Mutational analysis of a minibinder against oxidized purine nucleoside triphosphate hydrolase

The target was oxidized purine nucleoside triphosphate hydrolase.

Target sequence: MIEATLCYIISEDKVLLQKKRKGLFGEGKWNAPGGKLENGETAEQCAIREVYEETGLMVKHLQFVGNLYFFVEQYLDQVVYVFKANEFEGSVTQGDEGELKWFELKSIPYEEMWEDDRYWLPLLLKGKKFVGKFYFSKGYAKLLQKELYTE

Starting binder sequence: RFAEETEEEVLARVERALRRLFRDMRKALESGSIDEVKFAIFSFKLQLKRAQRLKKNAKSPEFKEIYKRNEEMLKVNLKLLQEVLEKLENQ

This is the structural model for those sequences.
């Protein structure tokens, strides 16, 4: 089972997304900076490290906004800790995992994102916390079922 | 959605992060900016904690030795950056 983070960096009605480069899992999809927890790492530590490694930014005062539980072939495959940050230092510099771009919040490219994102990312943008359970076919090819709980 | 990574793939990501880290350090030292030196210190602390975790968890002696060398190098440069910061703040 994978544990991972996503960190949505928001500045002046824009969010920083990364398009996964050719040859990587999720090729061509936009997502927030993030990655897998390492043994002995907290979710917050992981989020900060992954943002720096992929964007060159140092995020501050992470706000935890929800969990995502991904099920594949009847079992829990991944748990994702979702964070938001609106304070950061440094300048965006391209990493090796794909193109970085600031999107206006009204123009989020949901059709170029994982199929579940359209259901929970709007909640994050509205300042709502959530717990999502998403059931996918093998290889994350098709979203089969969803459960979404918000405060 | 994330995929599993081999120890070699993790190391490749570590090496890329270290290249960025030393670029940030060089920029900070050349500028003499207190803020840039503080940013570099933060970045070195992140990678030092990562090297310590990876060293502890490495499955092979070869990878453990790589992360041990990374830890030692990061400690030396972090001490240098902290001394530079102290000097800049005492001007």
């Amino acid at each position: 089972m994978i544990e991972a983070t996503l960190c949505y960096i928001i500045s002046e009605d824009k969010v920083l997304l990364q398009k996964k480069r050719k040859g990587l899992f999720g090729e061509g999809k936009w997502n927030a900076p993030g990655g897998k927890l390492e043994n002995g790492e907290t979710a917050e530590q992981c989020a900060i490290r992954e943002v720096y490694e992929e964007t060159g930014l140092m995020v501050k005062h992470l706000q935890f906004v929800g969990n995502l539980y991904f099920f594949v072939e009847q079992y829990l495959d991944q748990v994702v800790y979702v964070f938001k940050a609106n304070e950061f230092e440094g300048s965006v510099t391209q990493g090796d995992e794909g193109e970085l771009k600031w999107f206006e919040l009204k123009s989020i490219p949901y059709e170029e994102m994982w199929e579940d994102d359209r259901y929970w990312l709007p909640l994050l943008l509205k300042g709502k916390k959530f717990v999502g359970k998403f059931y996918f076919s093998k290889g994350y090819a098709k979203l089969l079922q969803k459960e979404l709980y918000t405060e | 959605r994330f995929a599993e990574e081999t120890e070699e793939e993790v190391l490749a990501r570590v090496e890329r992060a270290l290249r960025r880290l030393f670029r940030d350090m060089r920029k900070a030292l050349e500028s003499g900016s207190i803020d840039e030196v503080k940013f570099a210190i933060f970045s070195f602390k992140l990678q030092l904690k990562r090297a310590q975790r990876l060293k502890k968890n490495a499955k092979s002696p070869e990878f453990k030795e790589i992360y041990k060398r990374n830890e030692e190098m990061l400690k030396v440069n972090l001490k240098l950056l902290q001394e530079v910061l102290e000097k800049l703040e005492n001007q």

All structures and mutational effects were obtained by computation, and none was measured experimentally.

The R13M variant was predicted to bind the target worse and was dropped. In the binder's first helix, R13 had formed salt bridges with target E50, E53, E54 and E97, despite lying near the positive target R49. Methionine only grazed E97, suggesting that this acidic patch favored a positive charge.

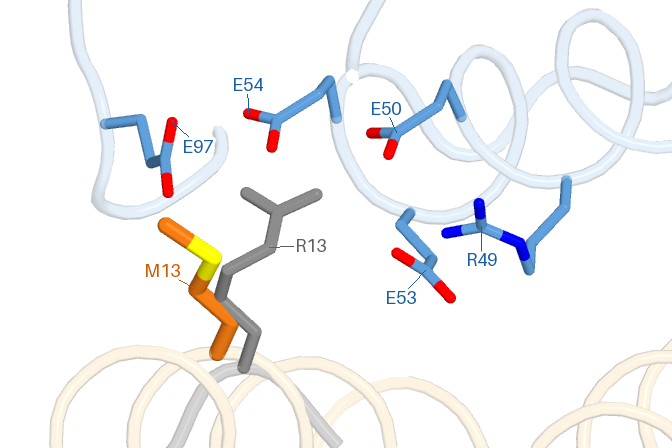
R13M beside target R49, E50, E53, E54 and E97, with the old side chain in gray, the new one in orange and target residues in blue. In every panel, a dashed line is a polar contact in that particular model; a bond that most other predictions lack is treated as absent in the text.

In our computational screen, R53K was predicted to weaken binding greatly. From the second helix, R53 had paired with target E38 and E41 and rested against G40. Lysine kept the charge but made only glancing contact, probably because it lacked the reach and broad hydrogen-bonding group of arginine.

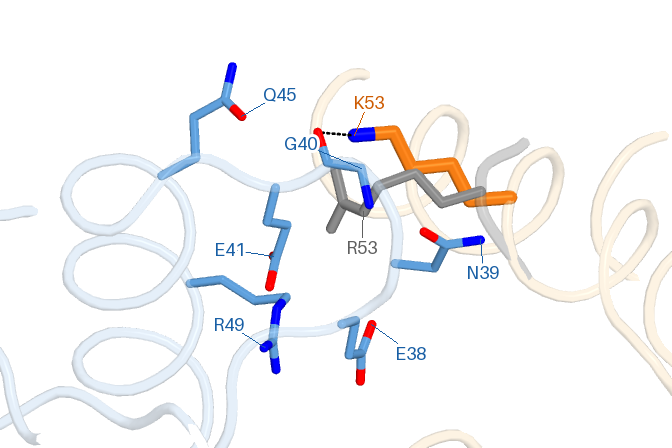
R53K beside target E38, N39, G40 and E41.

With R13L, predicted binding deteriorated relative to the parent sequence, which was still the starting design. Like methionine, leucine gave up the salt bridges and scarcely reached target E97. A new bridge between binder E4 and target K36, seen in both mutants, apparently could not compensate.

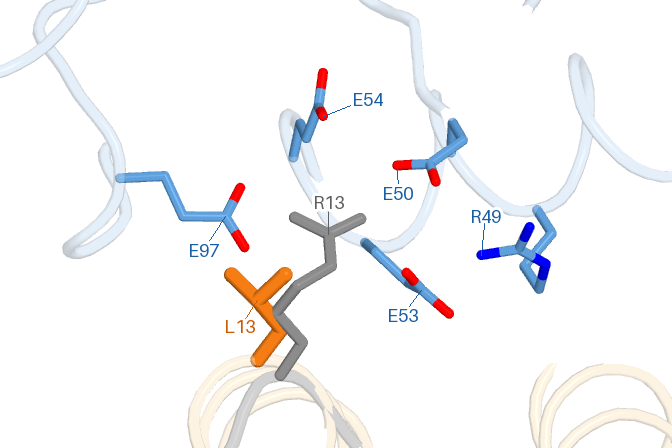
R13L beside target R49, E50, E53, E54 and E97.

The L21A variant was predicted to bind better and became the parent sequence. Leucine in the first helix had lain against target Y52, whereas alanine hydrogen-bonded to it through the backbone. Binder F42 and S43 also gained interactions with Y52, so the smaller side chain may have let the tyrosine settle between the helices.

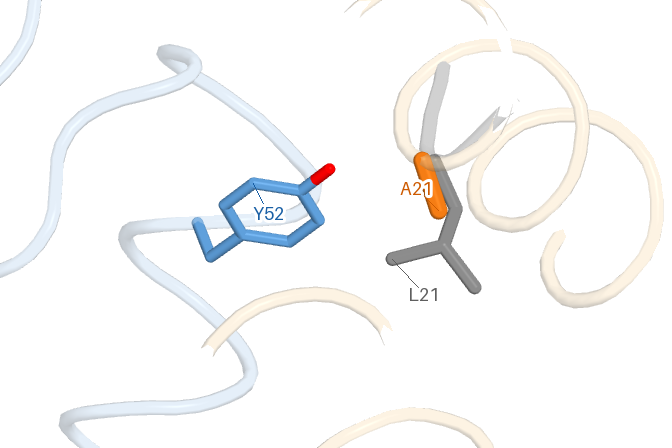
L21A beside target Y52.

The combination of R1H, A3P and R16Q was predicted to weaken binding greatly. In the binder's N-terminal loop, R1 had sat among target F25, F70, W114 and Y140 while pairing with D116 and D117. Histidine retained aromatic packing and hydrogen-bonded to D116, but formed neither salt bridge. Binder P3 lacked alanine's backbone hydrogen bond to target K36, while binder Q16 preserved contact with target D96. The lost charge at position 1 was a plausible cause, although this mutant did not isolate it.

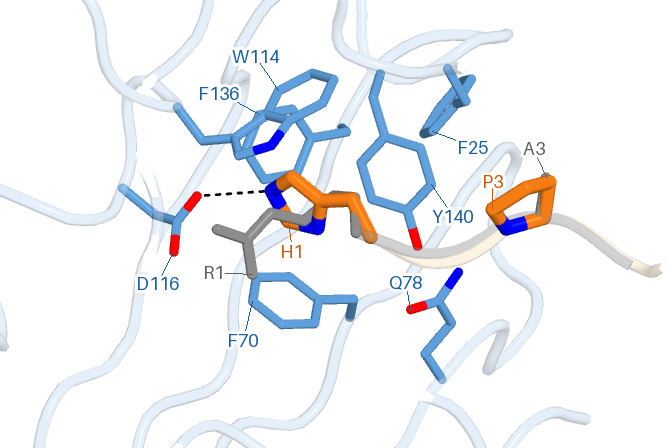
R1H and A3P beside target F25, F70, Q78, W114, D116, F136 and Y140.

Relative to the parent sequence, modelled binding deteriorated with R50S. This second-helix arginine had formed salt bridges with target E38 and E53, whereas serine offered only a hydrogen bond to E38. Spanning the glutamates seemed to outweigh any repulsion from nearby target R49.

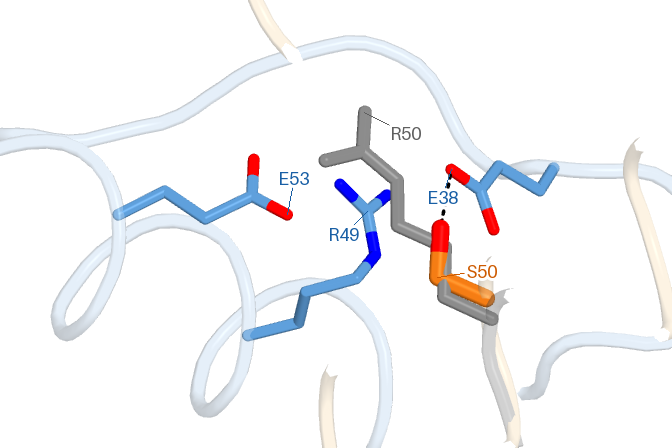
R50S beside target E38, R49 and E53.

The mutant carrying R1Q, E4K and R16K was predicted to bind far worse and was discarded. It could not be placed reliably on the target, so its contacts offered no explanation. Chemically, it removed the charge that had paired with target D116 and D117, reversed the one facing target K36, and shortened the side chain against target D96.

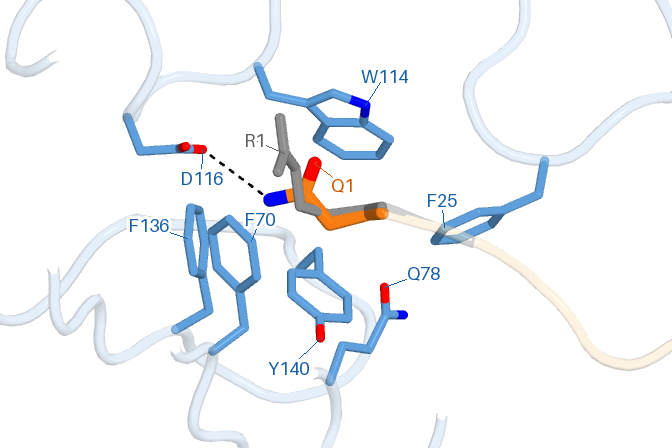
R1Q shown with target F25, F70, W114, D116 and Y140.

In the screen, R1Y, A3Y and L46E together were predicted to weaken binding sharply. Binder Y1 stayed in the target's aromatic pocket without arginine's salt bridges, and binder Y3 touched target F25 but lost the backbone hydrogen bond to K36. In the second helix, L46 had packed against target R49 and Y52, whereas glutamate merely brushed target I48. Any of these losses could have contributed.

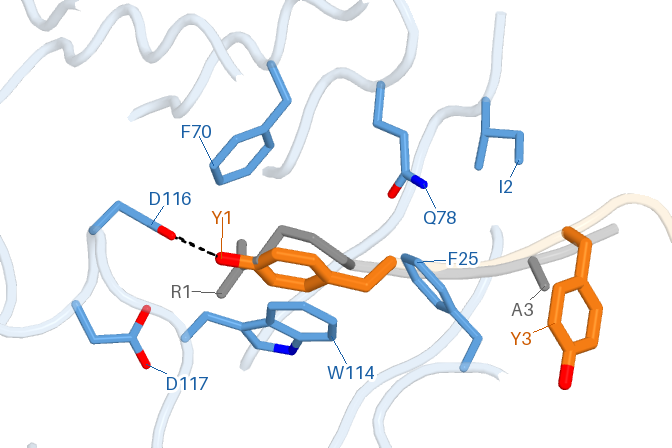
R1Y and A3Y beside target F25, F70, W114, D116 and D117.

With S43A, predicted binding improved, and the mutation joined L21A in the parent sequence. This second-helix position lost its hydrogen bond to target Y52 but kept its packing, while binder R20 gained a backbone hydrogen bond to the same tyrosine. A small nonpolar neighbor may have left Y52 freer to engage the binder's backbone.

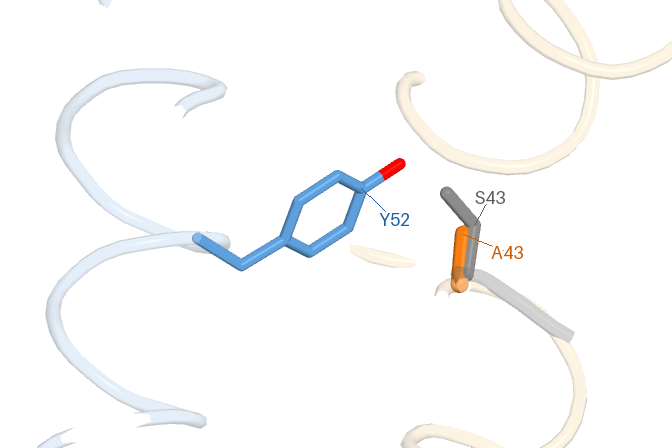
S43A beside target Y52.

The F42K, F44V and N57A mutant showed neither a clear gain nor a clear loss in predicted binding and was not retained. At binder position 42, lysine kept contact with target M58 and exchanged packing on I48 and Y52 for a salt bridge with E89. Position 44 had no lasting target contact in either form, and N57A removed hydrogen bonds to target N39. These second-helix changes may have offset one another.

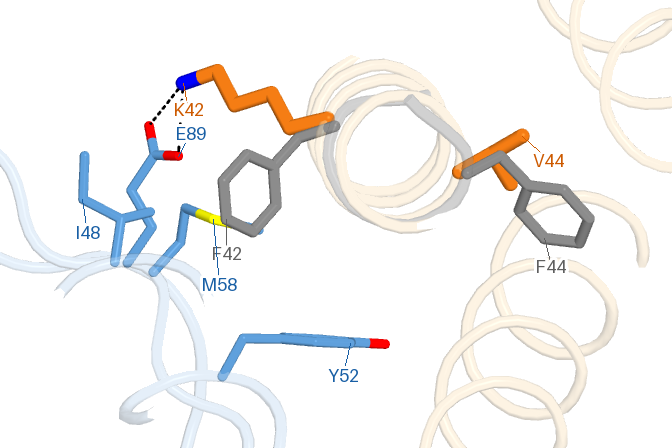
F42K and F44V shown with target I48, Y52, M58 and E89.

Our screen predicted that F39Y would weaken binding greatly. In the second helix, F39 had nestled against target Y52, M58, E89 and G90. Tyrosine added a hydrogen bond to the backbone of target G56 but lost the E89 contact, and binder R20, R53 and L54 lost interactions elsewhere. Accommodating the hydroxyl may have shifted the helices, costing more than the new bond supplied.

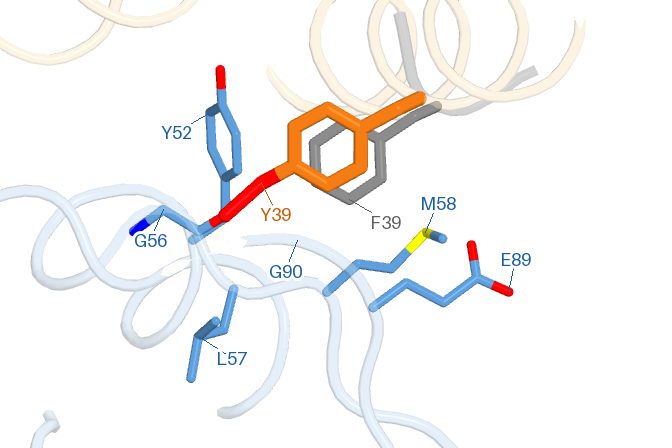
F39Y beside target Y52, G56, M58, E89 and G90.

With A3P, F42K and L46I, computed binding improved, and all three mutations entered the parent sequence. Proline, which restricts backbone motion, kept contact with target F25 and this time preserved the backbone hydrogen bond to K36. Lysine again paired with target E89, while isoleucine kept leucine's contact with target R49 and traded Y52 for M58. Binder Q47 gained a hydrogen bond to target E53, although binder R20 lost its backbone bond to target Y52. No single mutation could be credited, since none was tested alone.

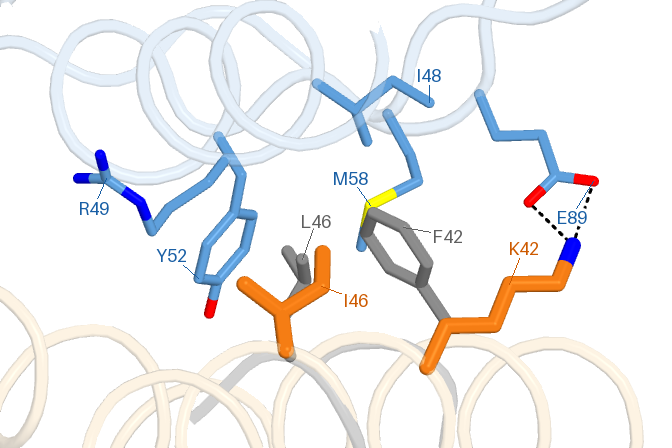
L46I and F42K beside target I48, R49, Y52, M58 and E89.

The D24M variant was expected to bind worse and was set aside. Aspartate in the first helix had hydrogen-bonded to target Y52, which methionine hardly touched. Binder R20 and A21 also lost hydrogen bonds to that residue, suggesting that D24 helped hold a wider polar network in place.

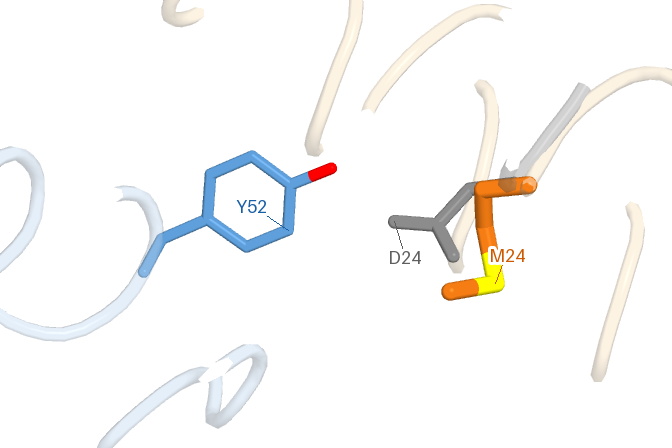
D24M beside target Y52.

In the screen, R1L was predicted to weaken binding severely. Leucine still lay against target F70, W114 and Y140 and also reached F25, but lost the salt bridges to D116 and D117 and the backbone hydrogen bond to Q78. Binder E5 and Q47 lost contacts as well. This single mutation supported the inference that filling the aromatic pocket was insufficient without a positive charge.

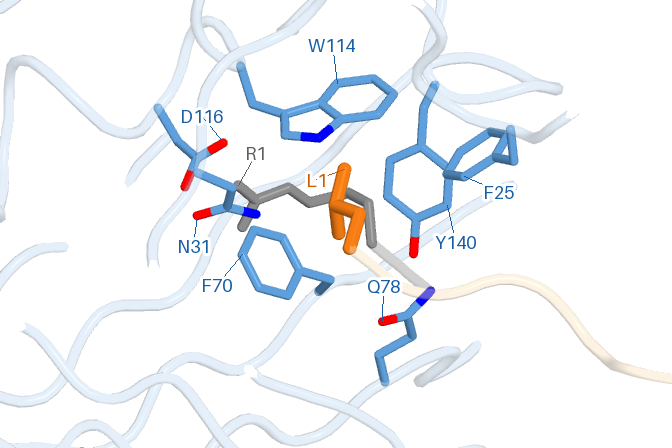
R1L beside target F25, F70, Q78, W114, D116 and Y140.

For R19E, A21S and Q47W together, predicted binding deteriorated relative to the parent sequence. Binder position 19 lost a marginal contact with target D96, and serine at position 21 hydrogen-bonded to target Y52 in place of alanine's backbone. Tryptophan replaced the hydrogen bond to target E53 with packing against R49, Y52 and E53. Binder R13 and R16 gained salt bridges, but A17 and R20 lost contacts, perhaps because added bulk displaced the first helix. The individual effects remained unresolved.

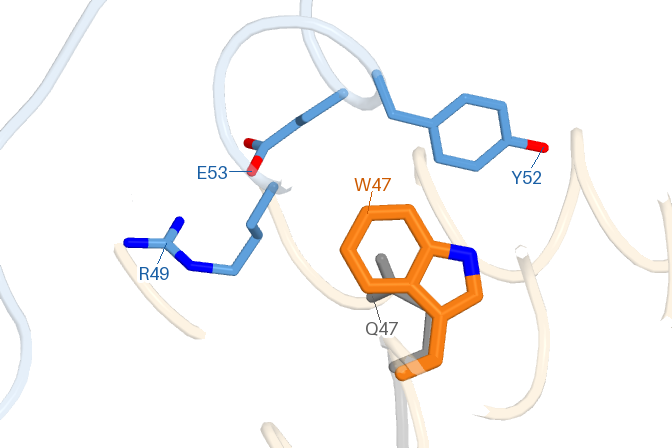
Q47W beside target R49, Y52 and E53.

The best design overall carried A3P, L21A, F42K, S43A and L46I. It had a confidently modelled interface and was predicted to bind far better than the starting design.

Final binder sequence: RFPEETEEEVLARVERALRRAFRDMRKALESGSIDEVKFAIKAFKIQLKRAQRLKKNAKSPEFKEIYKRNEEMLKVNLKLLQEVLEKLENQ

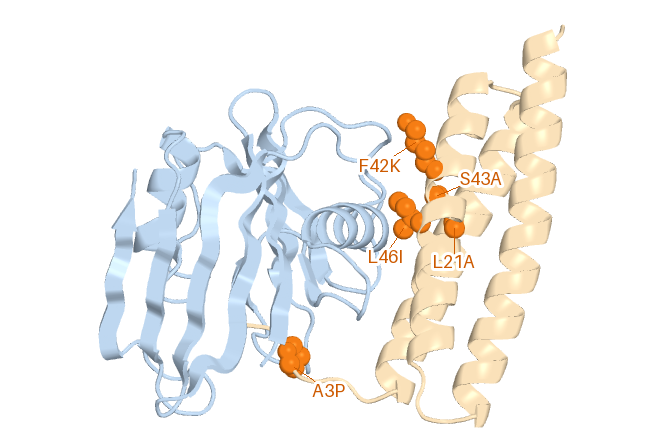
The whole final complex, with the target in pale blue, the binder in pale orange and side chains that differ from the start as orange spheres.

Taken together, the predictions favored a binder that met the target's acidic patches with arginine at positions 1, 13, 50 and 53. R1 combined salt bridges with aromatic packing, and the untested F2 beside it lay against the target's strands. Around target Y52, they favored small alanines at binder positions 21 and 43, a hydrogen-bond acceptor at 24 and phenylalanine at 39, with R20 bonding to the nearby target backbone. Binder P3, K42 and I46 were favored as a set. The predictions argued against uncharged replacements at positions 1, 13 and 50, even the conservative lysine at 53, a hydrophobic replacement at 24 and an added hydroxyl at 39.